Mutations in a nanobody designed against a DUF7673 domain-containing protein from Burkholderiales

Target sequence: MAALCRLLKIAQGDSGQCRHVAGFLLSLYNGNRFKMDLTDFRCLDQAIFADCLAVLKMDYRPAMEVHCYFLNGGEIFEQLAADWNIRDYSLEVPR

Starting nanobody (residues numbered sequentially): QVQLQESGGGLVQAGGSLRLSCAASGRTDSITSEGWFRQAPGKEREFVATIIPEVDLTYYTDSVKGRFTISRDNAKNTVYLQMNSLKPDDTAVYYCAALIVYEDEYGQDKPEEYWGQGTQVTVSS

Structure prediction before any mutation:
């Protein structure tokens, strides 16, 4: 829980690490729409990477989605995607 | 179990200010997120603002950004909504909400939402 909050705060920043953290959180929020390049973890400070691992450990049994820890969590994560202009694969050309 | 009590609503002229308060009692140490929602007559309840106390993050709906400020007094377990430059379109019943996450006996997180009864805000032109 605390790790998830810390990562969400970092994702609101404006550095290269902040974008990678945003991508990580969004891929957990909706993996069909948002994809993460795992080599992005190589760009993270050790403390931030440790928080990412803690969130993964929390989320591997998805009884509760990551955005459900926050009131209006879905809109918070959608705003995060829009703020970073993260690629949304659901908007790809259909066949 | 958490109980939420709103106060501070009322009638104000356009351009005026109000401060809403939401006092929380009960199991307040498990609150992960608090916020304000509003419902105008004939409309669906809409998000206004939320705060994540752990990291002091705030989020606002676009129509209130720059005019409304959410804050929390941790000693009083009270969340405030400072409403400035009020417009007639802000007229609604304002609801305080809190999200509690607790761990069940299997170690799984479970969310529960708690809501106040609402306070009327009326902005006259």
């Amino acid at each position: 829980m605390a790790a998830l909050c810390r990562l969400l705060k970092i994702a609101q920043g404006d550095s290269g690490q902040c974008r990678h953290v945003a991508g990580f959180l969004l891929s957990l929020y909706n993996g069909n729409r948002f994809k993460m390049d795992l080599t992005d973890f190589r760009c993270l400070d050790q403390a931030i990477f440790a928080d990412c691992l803690a969130v993964l450990k929390m989320d591997y049994r998805p009884a509760m989605e990551v955005h459900c820890y926050f009131l209006n969590g879905g809109e918070i994560f959608e705003q995060l995607a829009a703020d970073w202009n993260i690629r949304d694969y659901s908007l790809e050309v259909p066949r | 179990q958490v109980q939420l009590q709103e106060s501070g609503g009322g009638l104000v002229q356009a351009g005026g200010s109000l401060r809403l308060s939401c006092a929380a009692s009960g199991r307040t140490d498990s609150i992960t997120s608090e916020g304000w929602f509003r419902q105008a007559p004939g409309k669906e309840r809409e998000f206004v603002a939320t705060i994540i106390p752990e990291v002091d993050l705030t989020y606002y709906t676009d129509s209130v950004k720059g005019r409304f400020t959410i804050s929390r007094d941790n000693a009083k377990n009270t969340v405030y909504l400072q409403m400035n430059s009020l417009k007639p379109d802000d007229t609604a019943v304002y609801y305080c909400a809190a999200l509690i996450v607790y761990e069940d006996e299997y170690g799984q997180d479970k969310p529960e939402e708690y809501w106040g009864q609402g306070t009327q805000v009326t902005v006259s032109s």

All structures were generated by a model, and all binding effects were predicted from them rather than measured.

(1) T32V/Y59W/V101I versus the parent sequence, here the starting nanobody: the predicted advantage went to the parent. In CDR1, V32 still touched target M1 but, lacking a hydroxyl, lost threonine's hydrogen bond to the target Y69 backbone. In CDR2, W59 reached target L8 but gave up a hydrogen bond to Q12. I101 in CDR3 kept valine's contacts. The added hydrophobic surface may not have repaid the lost bonds.

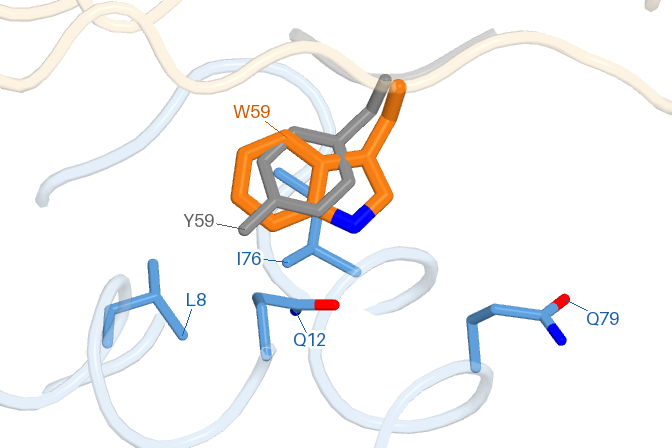
Y59W beside target L8, Q12, I76 and Q79, with the old side chain in gray, the new one in orange and target residues in blue. Throughout, dashed lines are the polar contacts of just the one model drawn; the text counts only contacts that most of the models share.

(2) For the T32V/S33T variant, predicted binding weakened. V32 again lost the bond to target Y69, while T33 lay against target F70 and L71 without serine's hydrogen bond to the L71 backbone. Since threonine retains a hydroxyl, its extra methyl may have disturbed the bonding geometry.

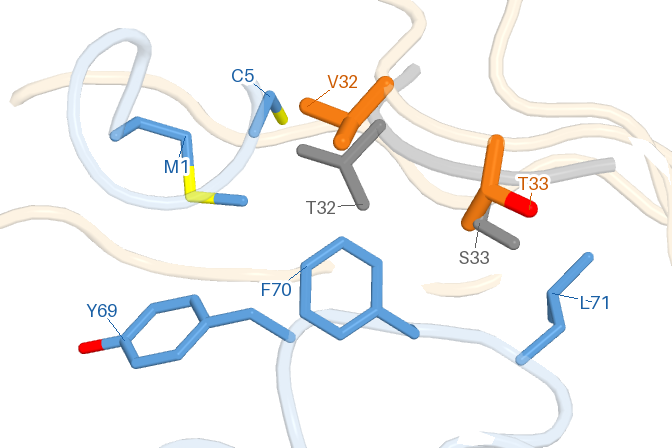
S33T and T32V with target M1, C5, Y69, F70 and L71.

(3) The net result of A98G/D109G was essentially unchanged predicted binding. CDR3 position 98 only grazed target L71 in either form. D109 had rested on target M64 and Y69 and hydrogen-bonded to Y69. G109 lost the packing but bonded to Y69 through its own backbone, suggesting that the carboxylate was dispensable.

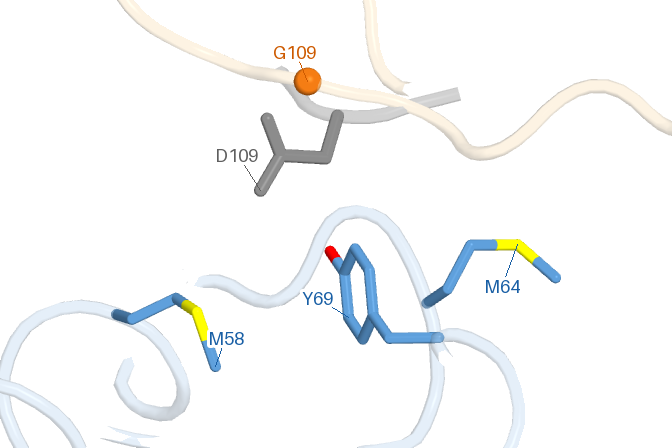
D109G with target M58, M64 and Y69.

(4) For V101T/D109E/E113D, the model indicated about the same binding to the target. In CDR3, the more polar T101 largely withdrew from target M64 and Y69, and the shorter D113 no longer reached L71. E109 touched target M1 and bonded to Y69 through its backbone. New contacts from binder I52, Q108 and K110 may have offset the losses.

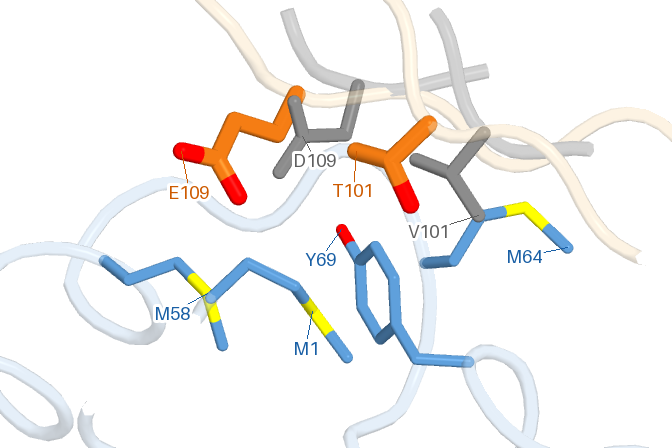
D109E and V101T with target M1, M58, M64 and Y69.

(5) Introducing T32F/P111L/E113F greatly decreased predicted affinity. In the parent, T32 bonded to the target Y69 backbone, P111 lay on target M64 and E113 on L71. All three replacements were bulkier and hydrophobic, so crowding was plausible, but no reliable complex was obtained from which to judge.

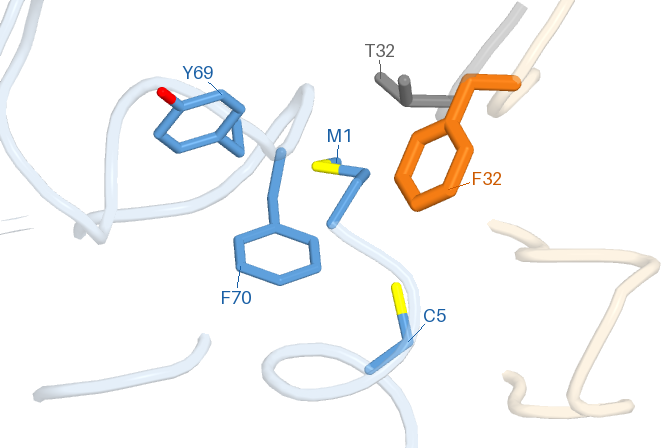
T32F with target M1, C5, Y69 and F70.

(6) L99Y/V101Y versus the parent sequence: the prediction favored the parent by a wide margin. In CDR3, Y99 kept leucine's contacts with target Y69, F70 and L71, whereas Y101 left target M64 and Y69 for M1. Binder E113 also lost L71. The two rings perhaps fitted poorly where smaller aliphatic side chains had sat.

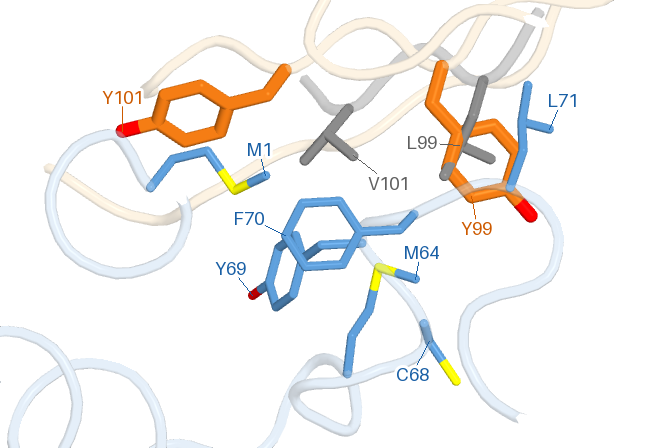
L99Y and V101Y with target M1, M64, C68, Y69, F70 and L71.

(7) For the T32N/L57F variant, predicted binding strengthened, and it became the parent sequence. Unlike valine, N32 preserved the hydrogen bond to the target Y69 backbone, as its amide can act as a donor. In CDR2, F57 kept leucine's contacts with target L8, K9 and Q12 and extended to I76. Retaining the polar anchor while covering more helical surface may explain the gain.

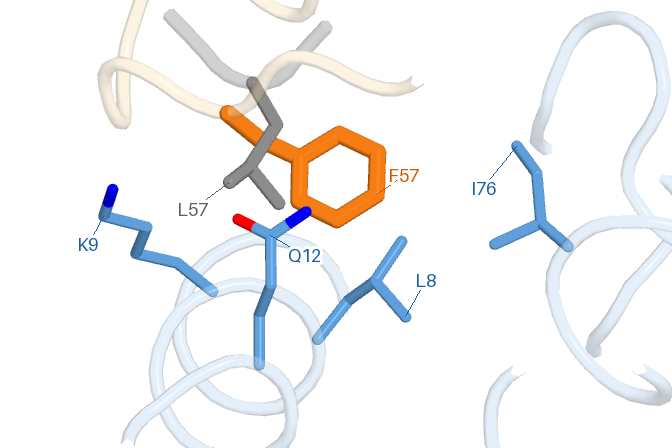
L57F with target L8, K9, Q12 and I76.

(8) The net result of S30G/E54Q/P111A was improved predicted binding, and all three mutations were carried forward. CDR1 position 30 made no persistent contact in either form. In CDR2, neutral Q54 brushed target M1, A2 and C5, where the parent's glutamate had no stable partner. A111 stayed on target M64, and binder S33 regained packing on F70 and L71. These modest shifts did not single out a cause.

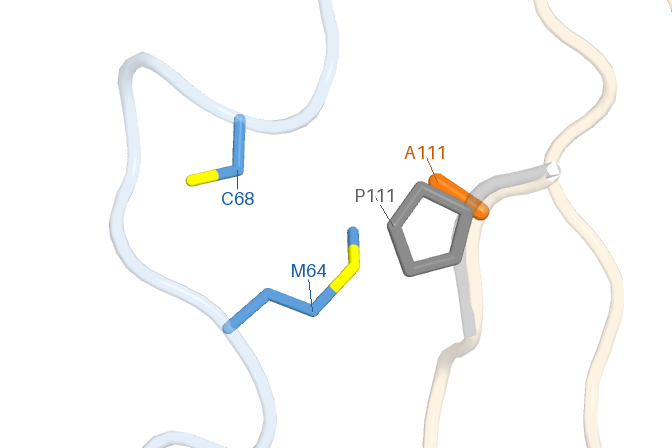
P111A with target M64 and C68.

(9) For S33K/D56T/D109Y, the model indicated severely impaired binding. In the parent, S33 bonded to the target L71 backbone, the D56 backbone to target K9, and D109 to Y69. A long, charged lysine would be hard to accommodate beside target F70 and L71, although the variant could not be placed reliably enough to confirm this.

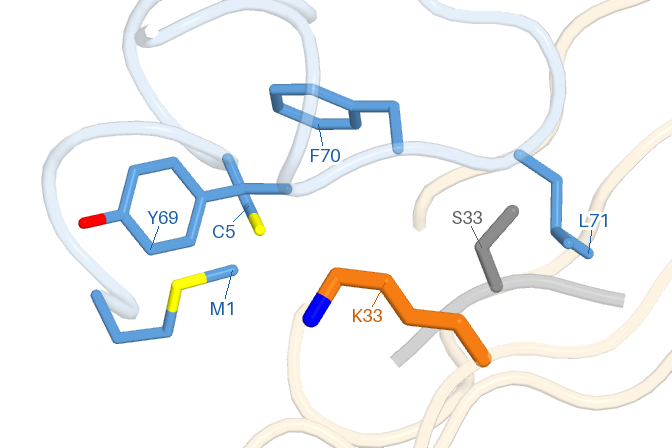
S33K with target M1, C5, Y69, F70 and L71.

(10) Introducing D56W/F57M/D109L decreased predicted affinity. W56 lost the backbone bond to target K9 and found no other partner, while M57 kept target K9 and Q12 but not L8 or I76. L109 added contacts with target M1 and M58 and bonded to Y69 through its backbone. The thinner CDR2 contact may have outweighed these additions.

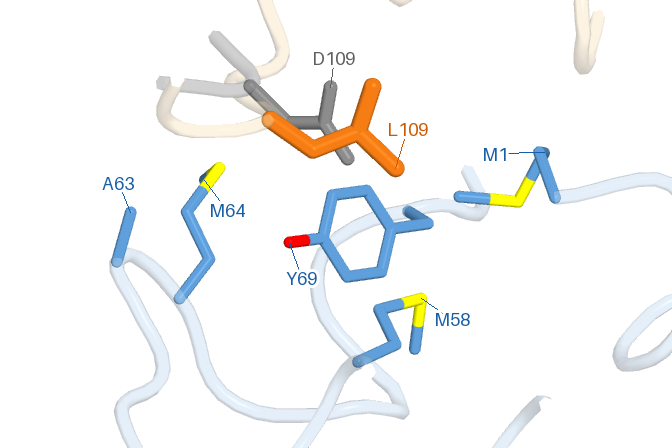
D109L with target M1, M58, A63, M64 and Y69.

(11) N32V/S33V/A111Y versus the parent sequence: the predicted advantage lay heavily with the parent. The valines removed the side-chain groups that had bonded to the backbone of target Y69 and L71, and tyrosine added considerable bulk where A111 had met target M64. With no dependable model of the complex, both explanations remained tentative.

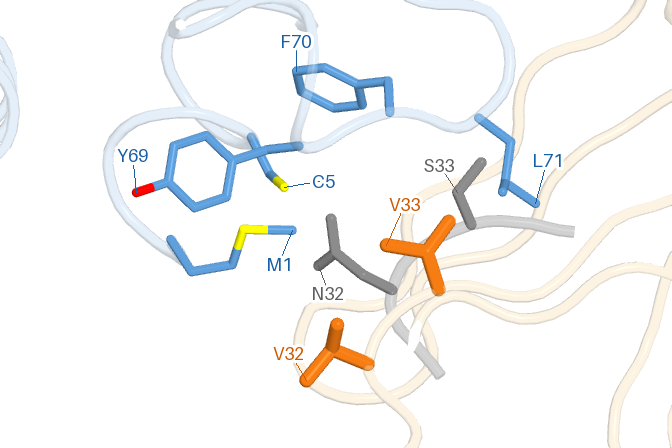
S33V and N32V with target M1, C5, Y69, F70 and L71.

(12) For the T50S/L99Q variant, predicted binding fell sharply. In CDR2, T50 had only grazed target L71 and I76, whereas S50 hydrogen-bonded to N72. Q99 touched target Y69, F70 and L71 and bonded to the backbone of C68 and F70. The new bonds may not have covered the cost of burying an amide against hydrophobic residues, and binder D56 and T58 also lost backbone bonds.

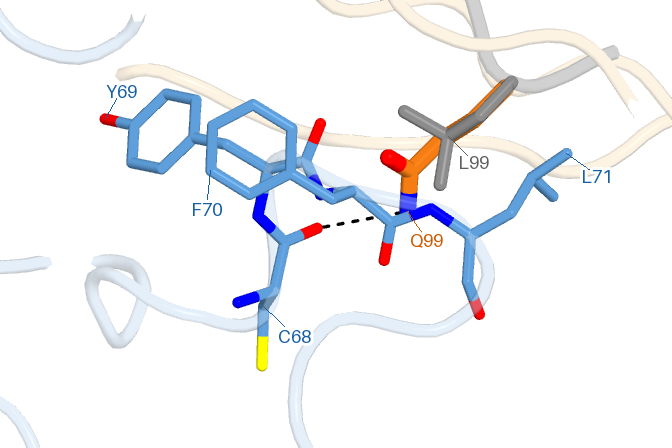
L99Q with target C68, Y69, F70 and L71.

(13) The net result of S33P/I52L/V55T was much poorer predicted binding. Proline, which cannot donate a hydrogen bond, lost the link to the target L71 backbone, and neighboring N32 lost its bond to Y69. In CDR2, L52 kept target C5 and F70, but T55 retained only C5, losing R6 and K9. The loss of both CDR1 anchors probably contributed.

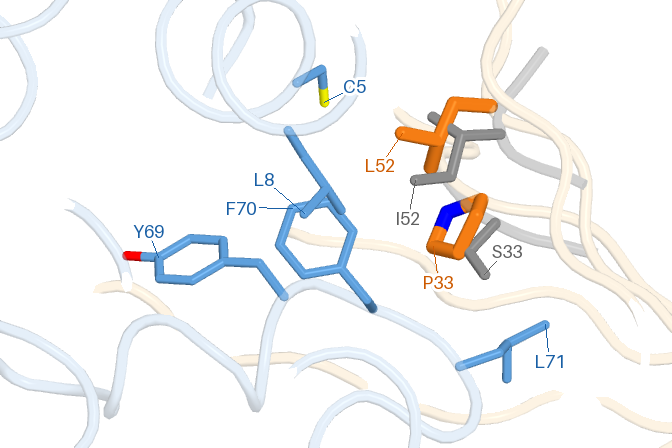
S33P and I52L with target C5, L8, Y69, F70 and L71.

(14) For G35P/F57L/A111G, the model indicated impaired binding. P35 in CDR1 packed against target L71 and N72, where glycine had made only slight contact with L71. However, L57 fell short of target I76, and G111, lacking alanine's methyl, scarcely met M64. Either loss, or backbone strain from proline, could have mattered.

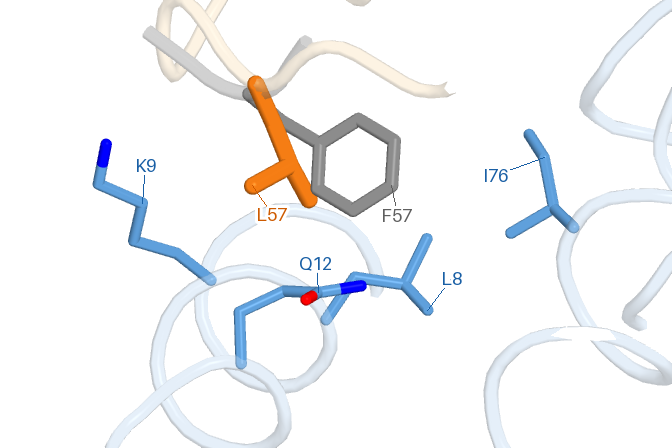
F57L with target L8, K9, Q12 and I76.

(15) Introducing P53V/T58G/Y59L increased predicted affinity, and this design became the parent sequence. Position 53 had no lasting target contact in either form, and G58 lost a backbone bond to target Q12. Y59 had bonded to target E75 and touched I76 and Q79, whereas the smaller L59 settled on Q12 and I76. Binder F37 gained target L71 and N72, and I52 gained L8, so the remodeled CDR2 may have allowed closer hydrophobic packing.

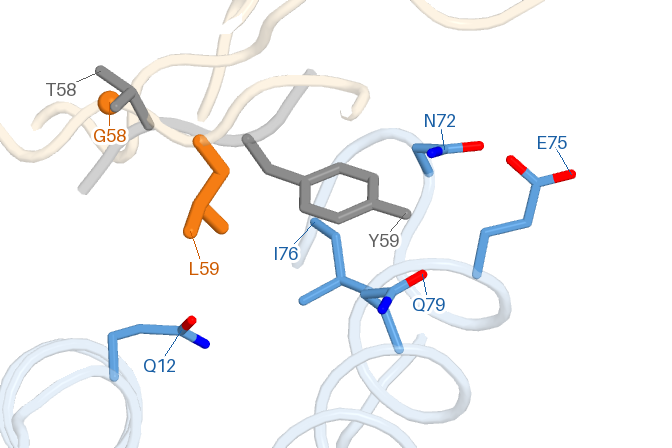
Y59L and T58G with target Q12, N72, E75, I76 and Q79.

(16) T50N/A111G versus the parent sequence: the prediction favored the parent. N50 formed a hydrogen bond to the target L71 backbone that threonine had not made, while G111 again nearly lost target M64. As in design 12, a new bond from position 50 did not bring a net gain, though the missing methyl at 111 could equally have been responsible.

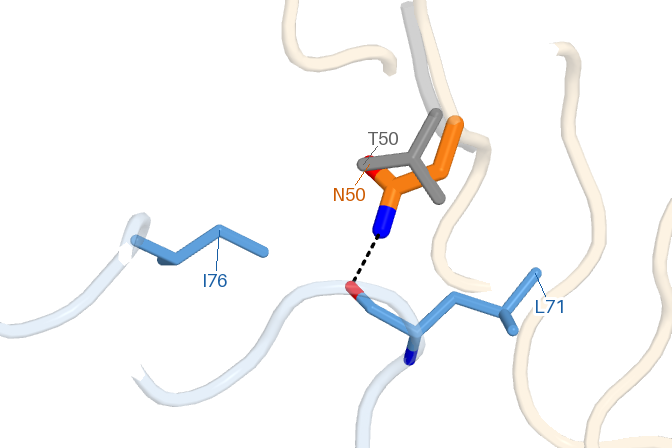
T50N with target L71 and I76.

(17) For the Q54E/F57L/A111S variant, predicted binding held roughly steady. E54 lay on target A2 and C5 as glutamine had. L57 kept target K9 and Q12 and added L8, while S111 stayed on target M64 and bonded to the C68 backbone. F57 no longer reached target I76 in this parent, so its ring may have offered little over leucine.

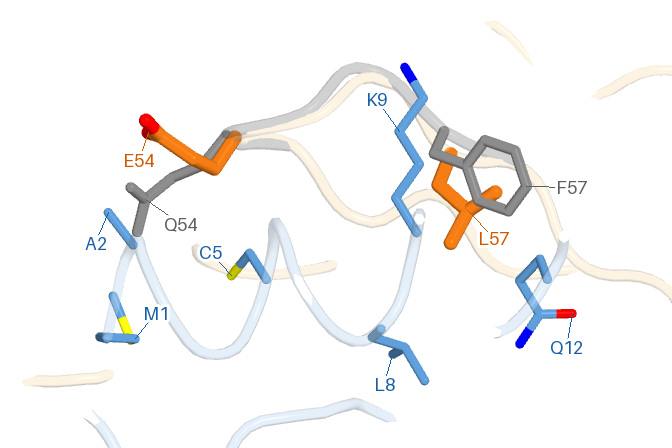
F57L and Q54E with target M1, A2, C5, L8, K9 and Q12.

(18) The net result of F57Y/E113D was little change in predicted binding. Y57 met target K9 and Q12 as phenylalanine had, with no new bond from its hydroxyl. D113 lost target L71, as in design 4, again suggesting that this contact contributed little.

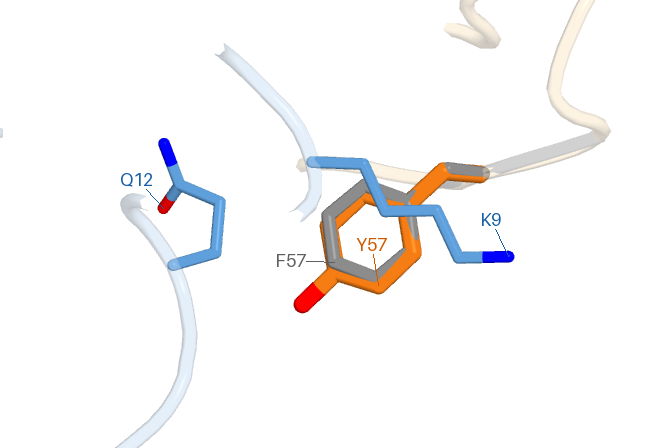
F57Y with target K9 and Q12.

(19) For L59Y/Y106S/K110R, the model indicated impaired binding. Y59 touched target Q12 and I76, like leucine, without recovering its earlier hydrogen bonds. In CDR3, position 106 remained clear of the target, and R110 grazed target A63 as well as M64. The contacts did not explain the decline, although it was consistent with a preference for leucine at 59.

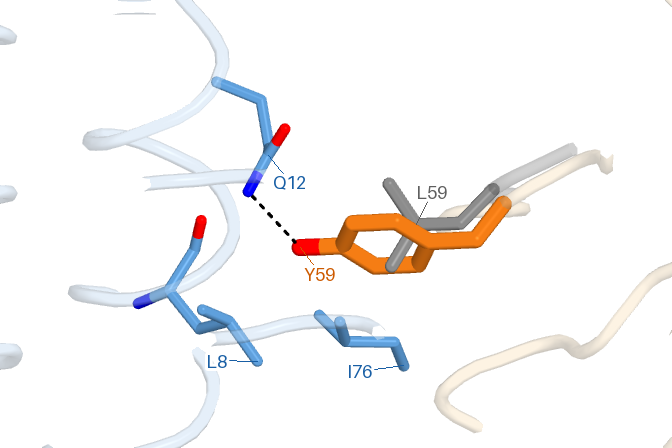
L59Y with target L8, Q12 and I76.

Design 15 was the best overall, carrying S30G/T32N/P53V/E54Q/L57F/T58G/Y59L/P111A. Its interface was modeled with confidence, and it was predicted to bind far better than the starting nanobody.

Final sequence: QVQLQESGGGLVQAGGSLRLSCAASGRTDGINSEGWFRQAPGKEREFVATIIVQVDFGLYTDSVKGRFTISRDNAKNTVYLQMNSLKPDDTAVYYCAALIVYEDEYGQDKAEEYWGQGTQVTVSS

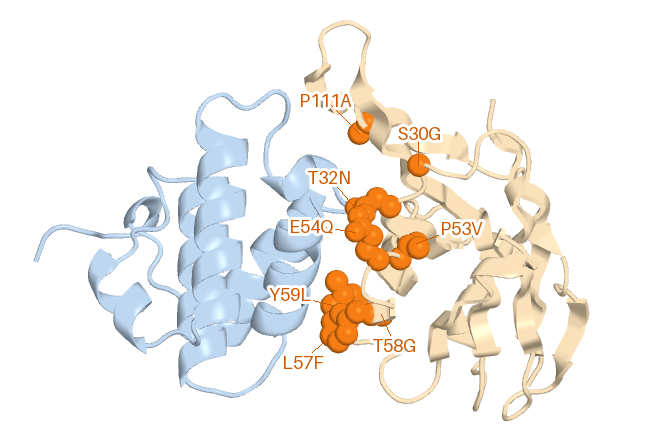
The final complex, with the target in pale blue, the binder in pale orange and side chains that differ from the start as orange spheres.

Because mutations were always combined, the preferences at individual positions are inferences. The predictions favored a binder that engaged target Y69, F70 and L71 with small polar side chains in CDR1 (N or T at 32, S at 33) bonded to the target backbone, alongside aliphatic L99 and V101 in CDR3 and framework F37. Across target C5, L8, K9, Q12 and I76, they favored a largely hydrophobic CDR2, with I52, V55, L59 and F, Y or L at 57. Facing target M64, they favored alanine or serine at binder position 111. Binder positions 54 and 113 tolerated conservative changes, and 109 accepted glycine or glutamate.

The predictions disfavored designs that removed the hydrogen-bond donor at 32, replaced S33, T50 or L99, or put glycine or a bulky residue at 111. Extra hydrogen bonds at 50 or 99 did not translate into better predicted binding.